# A helical minibinder against the sporulation protein YabP

The binder covers a strand-rich surface of YabP from Eubacteriales, where hydrophobic side chains lie among charged ones, along with a helix near the target's C terminus. All structures and binding outcomes here come from computation, not experiment.

Target: MEENCKGNVLIEDRLKLTVTGVIDVDCFDNENVILITELGTLIVSGSNFRINRLNVDIGEIIIEGEISGLVYSDGYSRKSKGSFLSKMFK

Starting binder, 91 residues: SARKVIEELERIEYIAERLGSLEYYYRNLIRLVERLSGRELPPHPSEENMRKARLIGRFYALNMKNAESEEEAERWVREFVNHVIDFLERQ

Structure prediction before any mutation:
Amino acid sequence: MEENCKGNVLIEDRLKLTVTGVIDVDCFDNENVILITELGTLIVSGSNFRINRLNVDIGEIIIEGEISGLVYSDGYSRKSKGSFLSKMFK
Amino acid sequence: SARKVIEELERIEYIAERLGSLEYYYRNLIRLVERLSGRELPPHPSEENMRKARLIGRFYALNMKNAESEEEAERWVREFVNHVIDFLERQ
């Protein structure tokens, strides 16, 4: 179970978001966070966002702020993302 | 200063992206932290370590840029330095 989990999303009180399996942070400001994850691109919308913690071993990011929406986007620019990630390995 | 660190991280990221080289990013991130800390830091290169270091660098660069004051940005710089040292020492 734990060995096969590619990532989790946990929302607490709409004020704290814990995401695991994060590969990269594409965007972060007070109203938007875009995370590249093992499960796809996660777009987080809200206000007053702060990212307090990073655990690089499991790719865990904890975001605090007022969360209004979470969307997995399969249409995020694959051309740009794919090329960048491929070159990062060599 | 935090502004100088942000500029250097952005430069490293830009060049690494243009080269398509995670190794360039990794080695220059470590060099930056050596300058900031005054310590010699063995790199321990591997694809996993270089990917993790990229995530660390991106996380802290974004937090430094989004800081609401220079003092907050400088706290992020200190945490960046400490995190990279900690990361490398566990390798």
């Amino acid at each position: 179970m734990e060995e096969n989990c590619k990532g989790n999303v946990l929302i607490e009180d709409r004020l704290k978001l814990t995401v695991t399996g994060v590969i990269d942070v594409d965007c972060f400001d007070n109203e938007n966070v875009i995370l590249i994850t093992e499960l796809g691109t996660l777009i987080v919308s809200g206000s007053n966002f702060r990212i307090n913690r990073l655990n690089v071993d499991i790719g865990e990011i904890i975001i605090e702020g007022e969360i209004s929406g979470l969307v997995y986007s399969d249409g995020y620019s694959r051309k740009s993302k794919g090329s960048f990630l491929s070159k990062m390995f060599k | 200063s935090a502004r100088k660190v942000i500029e250097e991280l952005e430069r490293i990221e830009y060049i690494a992206e243009r080269l398509g080289s995670l190794e360039y990013y990794y080695r220059n991130l470590i060099r930056l932290v050596e300058r900031l800390s005054g310590r010699e830091l063995p790199p321990h290169p591997s694809e996993e370590n270089m990917r993790k270091a990229r995530l660390i660098g991106r996380f802290y660069a974004l937090n430094m840029k989004n800081a609401e004051s220079e003092e907050e940005a400088e706290r992020w710089v200190r945490e960046f330095v400490n995190h990279v040292i900690d990361f490398l020492e566990r390798q």

In the starting model, binder helix 3 lies across target residues V22–F28 and I51–D57, with helix 4 alongside. Helices 1 and 2 meet target F84 and M88. Each variant mutates the running best and is compared with it.

## 1. N63M

With N63M in helix 3, the modelled interaction gets stronger. The asparagine only grazes target F28 and I51, whereas methionine packs against both. A flexible, apolar side chain probably suits these hydrophobic neighbours better than an amide. Binder R58 also gains a salt bridge to target D24. N63M is carried forward.

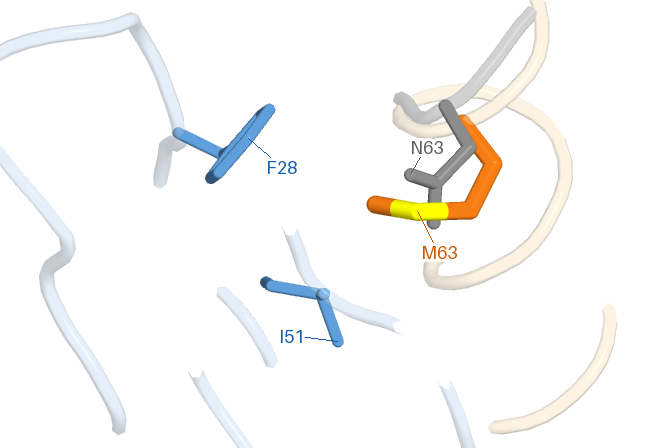
N63M beside target F28 and I51, with the old side chain gray, the new one orange and target residues blue. Dashes in these pictures mark polar contacts in a single prediction; some don't hold up in repeat predictions, and the text doesn't count them.

## 2. L55H

L55H, in helix 3, sharply decreases predicted affinity. The leucine sits against target V22, I23, D24 and L54, touching both strand segments. Histidine yields no reliable pose, perhaps because its polar ring fits poorly there.

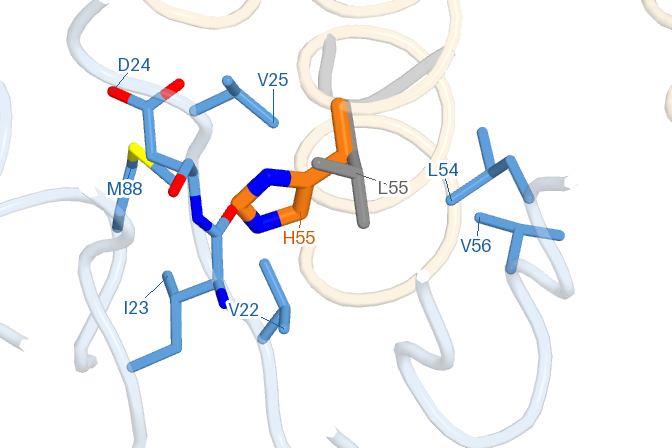
L55H laid onto the earlier pose, near target V22, I23, D24 and L54.

## 3. R54P

The modelled interaction gets much weaker with R54P, and the binder cannot be placed confidently. The arginine pairs with target D24 and rests on target F84. Proline can do neither and probably distorts helix 3, so side-chain and backbone effects cannot be separated.

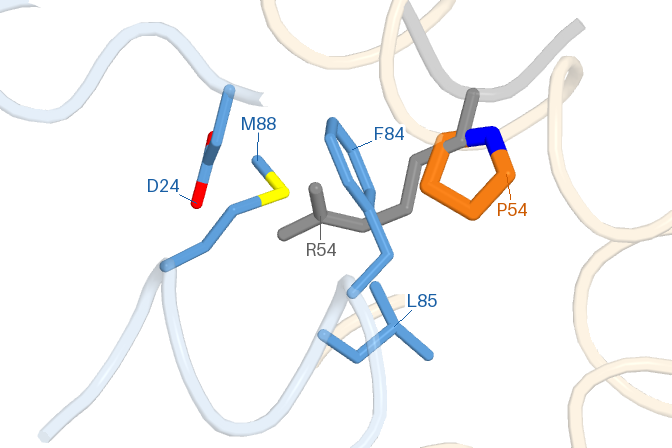
R54P with target D24, F84, L85 and M88.

## 4. S21D

S21D leaves predicted affinity essentially unchanged. This loop serine just brushes target F84, and aspartate makes no persistent contact, so little seems to be at stake.

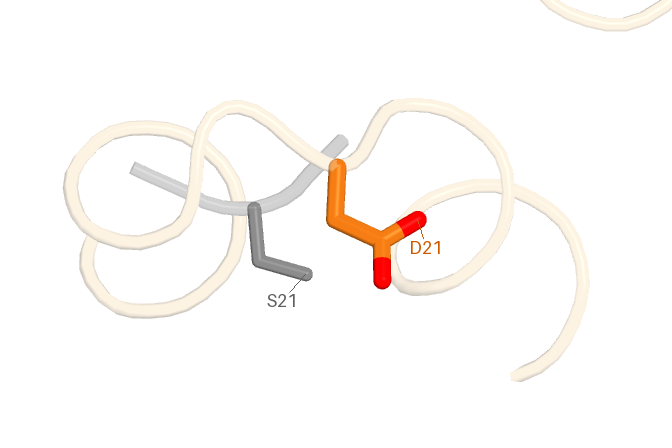
S21D, with no target residue close enough to draw.

## 5. L55V

Predicted affinity decreases steeply with L55V, again without a dependable pose. Valine is apolar, but shorter than leucine and less comfortable in a helix. Spanning target V22 and L54 apparently takes the right shape as well as hydrophobicity.

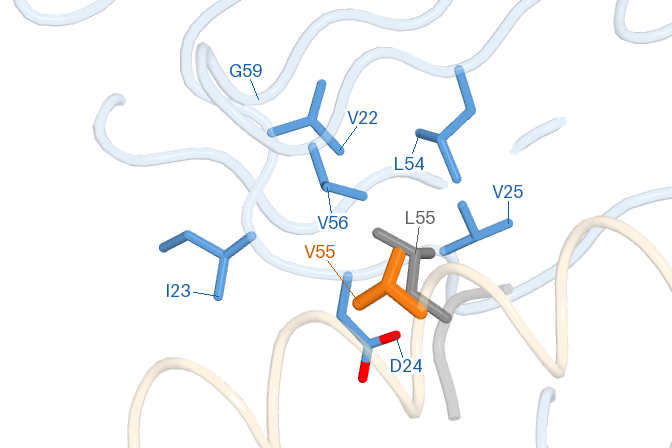
L55V among target V22, I23, D24 and L54.

## 6. I56G

I56G makes the modelled interaction far weaker. The isoleucine, on helix 3, packs against target L54 and V56; with glycine, no trustworthy pose emerges. Lost packing and a floppier helix could both contribute.

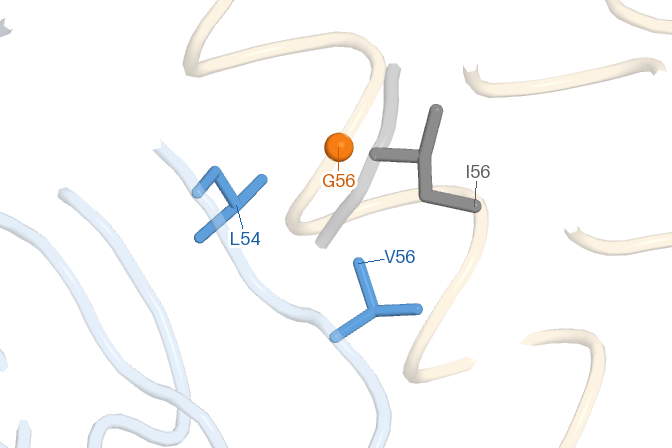
I56G opposite target L54 and V56.

## 7. R58Y

R58Y brings a large decrease in predicted affinity. From helix 3, the arginine forms a salt bridge with target D24 and hydrogen-bonds to the backbone of target V25 and D26. Tyrosine merely packs on V25, and the pose shifts, costing binder N66 its hydrogen bond to the target F28 backbone. This strand seems to suit arginine's long reach and multiple donors.

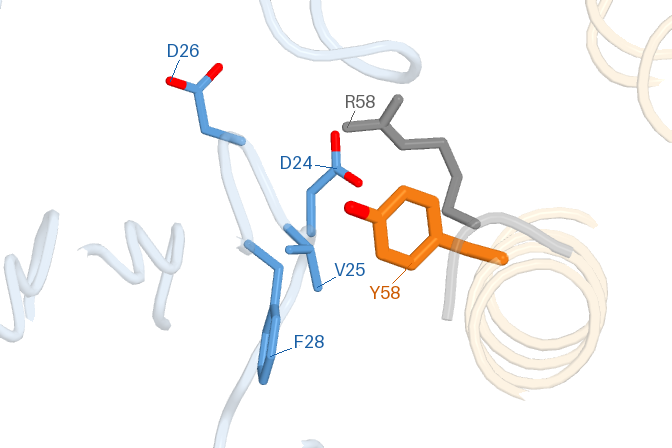
R58Y beside target D24, V25, D26 and F28.

## 8. E47A

E47A makes no appreciable difference to the modelled interaction. Neither residue at this helix 3 position keeps a contact with the target. Binder R58 loses its salt bridge to target D24, suggesting that this pairing is not essential.

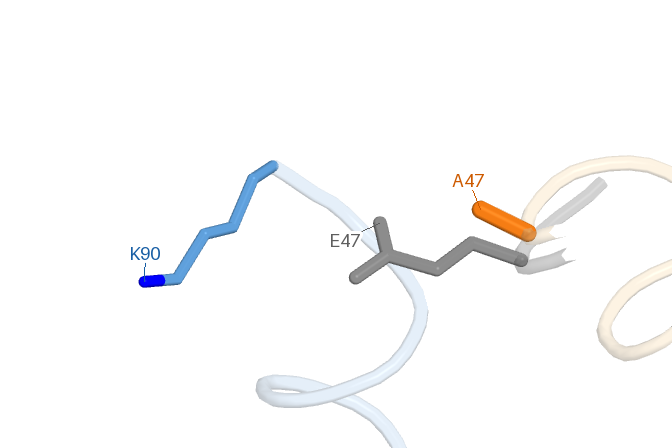
E47A near target K90.

## 9. L55N

With L55N, the modelled interaction gets much weaker, and the pose is unresolved. Asparagine is near leucine in size but brings an amide to target V22, I23 and L54. Taken with histidine and valine, this suggests the site needs both leucine's reach and its apolar surface.

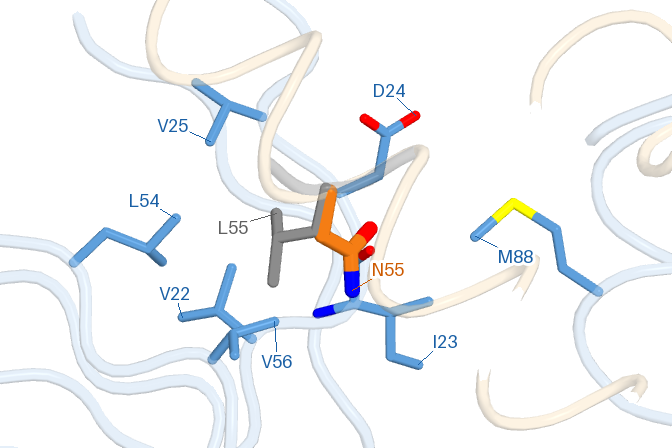
L55N superimposed on the earlier pose, near target V22, I23, D24 and L54.

## 10. G20W

Predicted affinity holds steady with G20W. The loop glycine scarcely reaches target K87, while tryptophan packs on target F84. The added contact brings no clear benefit, so glycine stays.

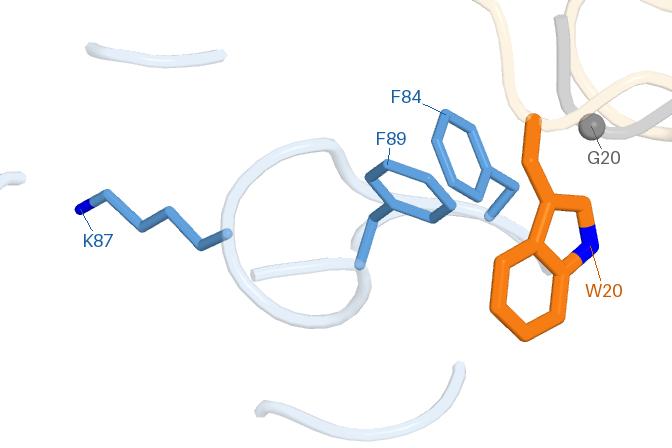
G20W with target F84, K87 and F89.

## 11. F59V

F59V, in helix 3, greatly increases predicted affinity. Phenylalanine packs on target I51, R53 and L54; valine keeps I51 and L54. Binder L62 now reaches target I51, and binder M63 reaches target R53, so the smaller residue may let the helix seat better. The gain comes even though binder N66 lets go of target F28 and binder R58 loses its salt bridge. F59V joins N63M in the running best.

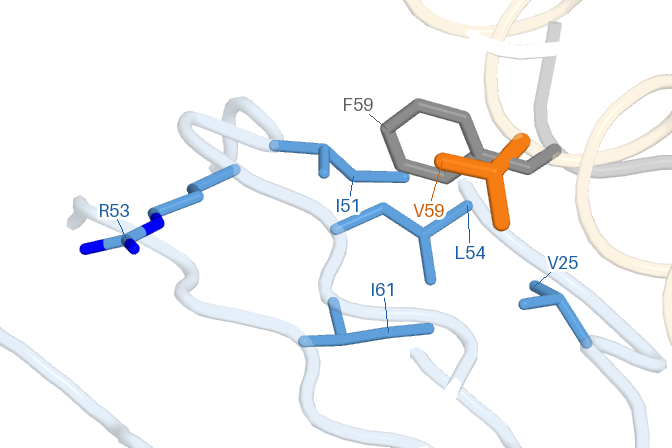
F59V facing target I51, R53, L54 and I61.

## 12. M63L

The modelled interaction gets far weaker with M63L. Methionine touches target I51 and R53, but leucine keeps only I51. The pose shifts, and binder R58 loses its hydrogen bond to the target D26 backbone. Since asparagine also fares worse here, methionine's long, unbranched, apolar chain is probably what fits.

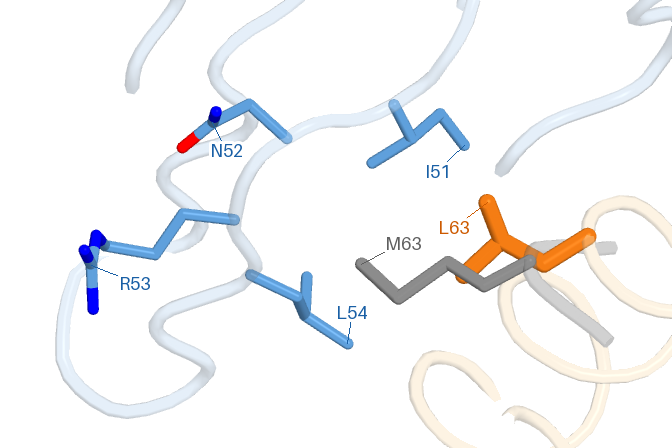
M63L beside target I51, N52, R53 and L54.

## 13. K52L

K52L decreases predicted affinity. The lysine, on helix 3, lies against target V56, which leucine hardly reaches. Lysine's longer chain may pack better, and its charge suits nearby target D57. A new salt bridge between binder E17 and target K87 does not compensate.

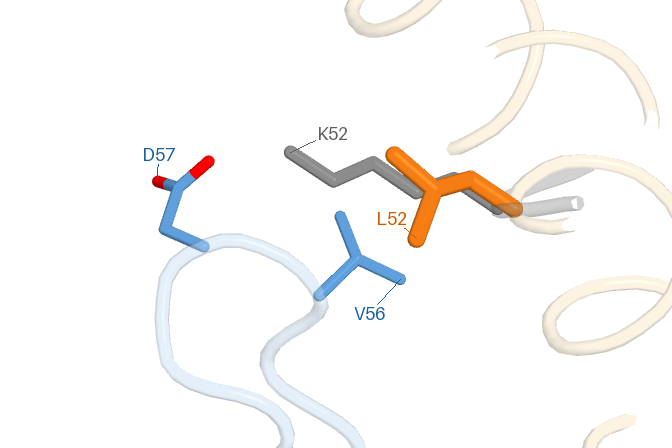
K52L next to target V56 and D57.

## 14. A16F

A16F leaves the modelled interaction about as strong as before. The helix 1 alanine has only a glancing contact with target F84, and the larger phenylalanine finds no lasting partner.

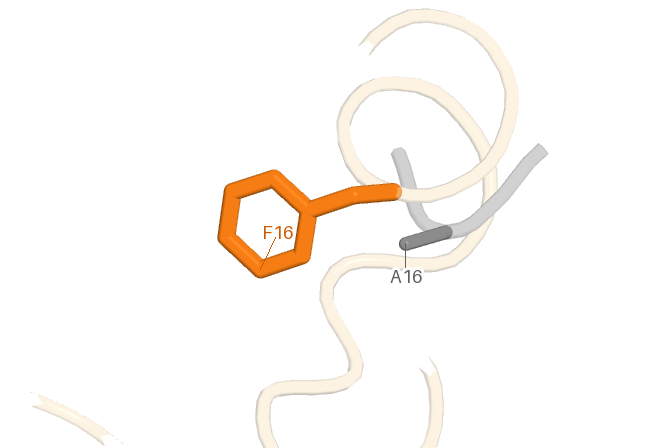
A16F, with no target residue within drawing range.

## 15. H83Y

Predicted affinity increases with H83Y in helix 4. Histidine packs on target L54; tyrosine packs on target V56 and hydrogen-bonds to the backbone of both. Its longer reach probably brings the hydroxyl to backbone groups that histidine misses. Binder K52 also gains a salt bridge to target D57, and binder L55 contacts target V56. H83Y is carried forward.

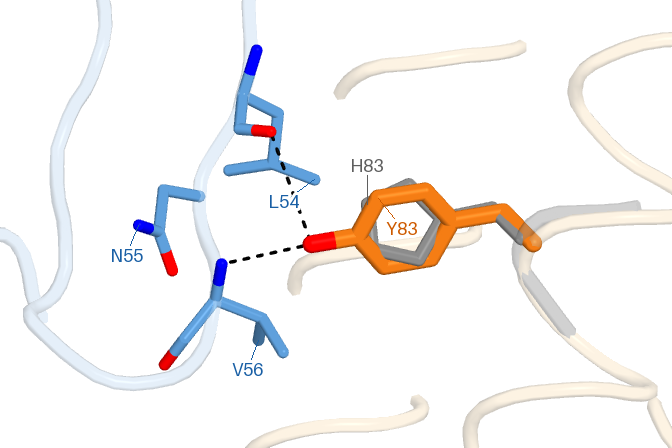
H83Y against target L54, N55 and V56.

## 16. E72Q

E72Q has little effect on predicted affinity. The helix 4 glutamate forms a salt bridge with target R50, while glutamine makes no sustained contact. That charge pair appears to add little.

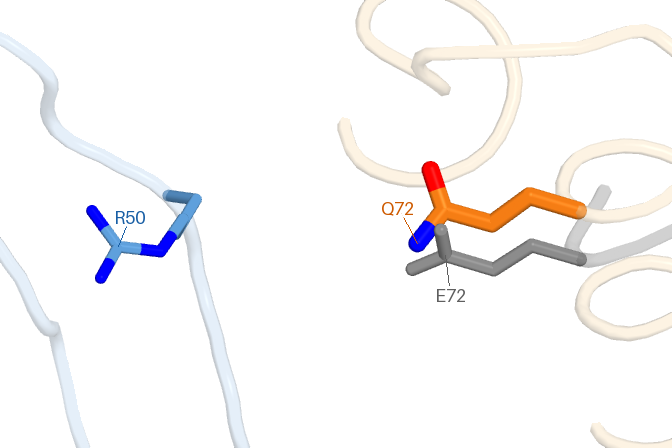
E72Q near target R50.

## 17. S21N

The modelled interaction stays much the same with S21N. The loop serine now skims target M88, and asparagine has no regular contact. As with aspartate, the position seems peripheral.

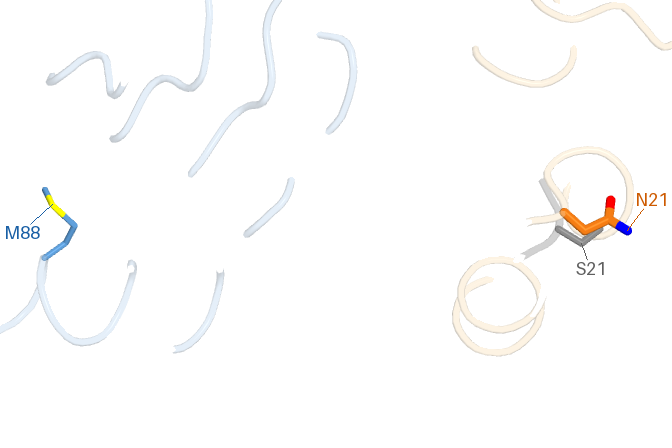
S21N near target M88.

## 18. E68K

With E68K, predicted affinity is about level. The loop glutamate packs and pairs with target R50; lysine keeps the packing but puts like charges together. The contacts do not explain this tolerance, though water may screen the charges.

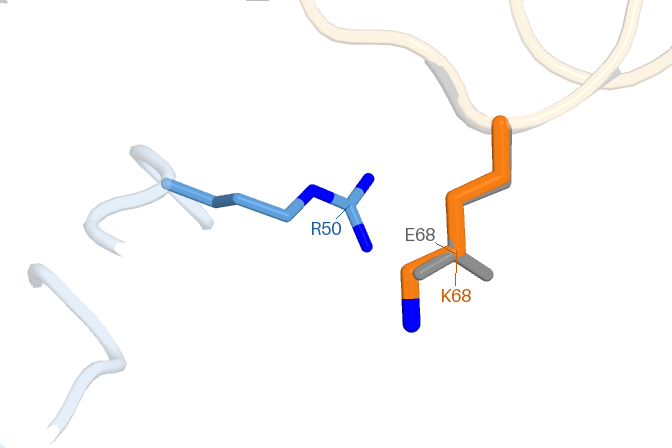
E68K beside target R50.

## 19. R51F

R51F produces no real change in the modelled interaction. The helix 3 arginine lightly touches target V22 and I23, whereas phenylalanine packs on target L85 and F89. Extra packing on the C-terminal region again brings no clear gain, and the mutation is not kept.

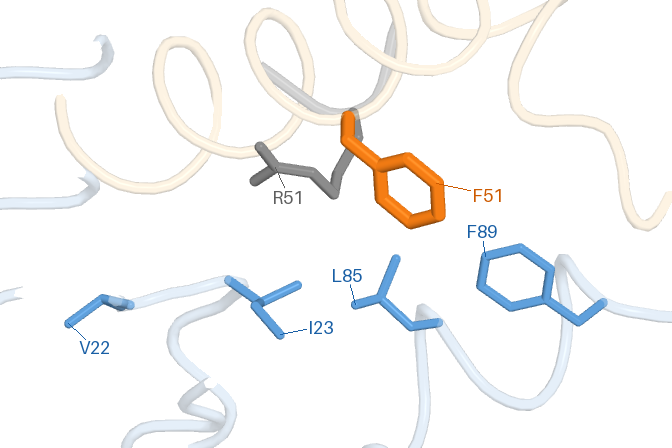
R51F among target V22, I23, L85 and F89.

## The final design

The best design overall carries F59V/N63M/H83Y. Its predicted affinity is far higher than that of the starting binder, and its interface is modelled with confidence.

Final sequence: SARKVIEELERIEYIAERLGSLEYYYRNLIRLVERLSGRELPPHPSEENMRKARLIGRVYALMMKNAESEEEAERWVREFVNYVIDFLERQ

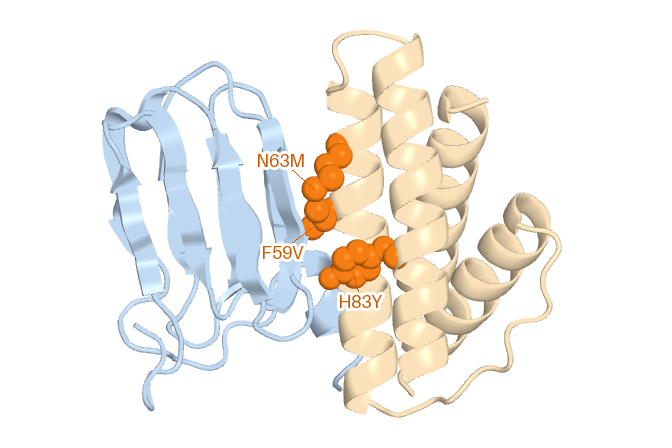
The final complex, with the target pale blue, the binder pale orange and the mutated side chains as orange spheres.

## What YabP wants from a binder

The predictions favor a closely fitted hydrophobic face on binder helix 3. That means leucine at 55 against target V22 and L54, isoleucine at 56 against target L54 and V56, a compact valine at 59, and methionine at 63 reaching target I51 and R53.

Around this core, they favor side chains that hydrogen-bond to the target backbone: binder R58 to V25 and D26, and binder Y83 to L54 and V56. Binder K52 is worth keeping beside target V56 and D57. So is binder R54 by target D24, although only proline is tested there.

The models argue against polar or shorter residues at binder position 55, phenylalanine at 59, leucine at 52 or 63, tyrosine at 58, and glycine or proline in the contacting part of helix 3. Altering charges near target R50 or adding aromatics near the target's C-terminal helix makes little predicted difference. Fit along the strands appears to matter most.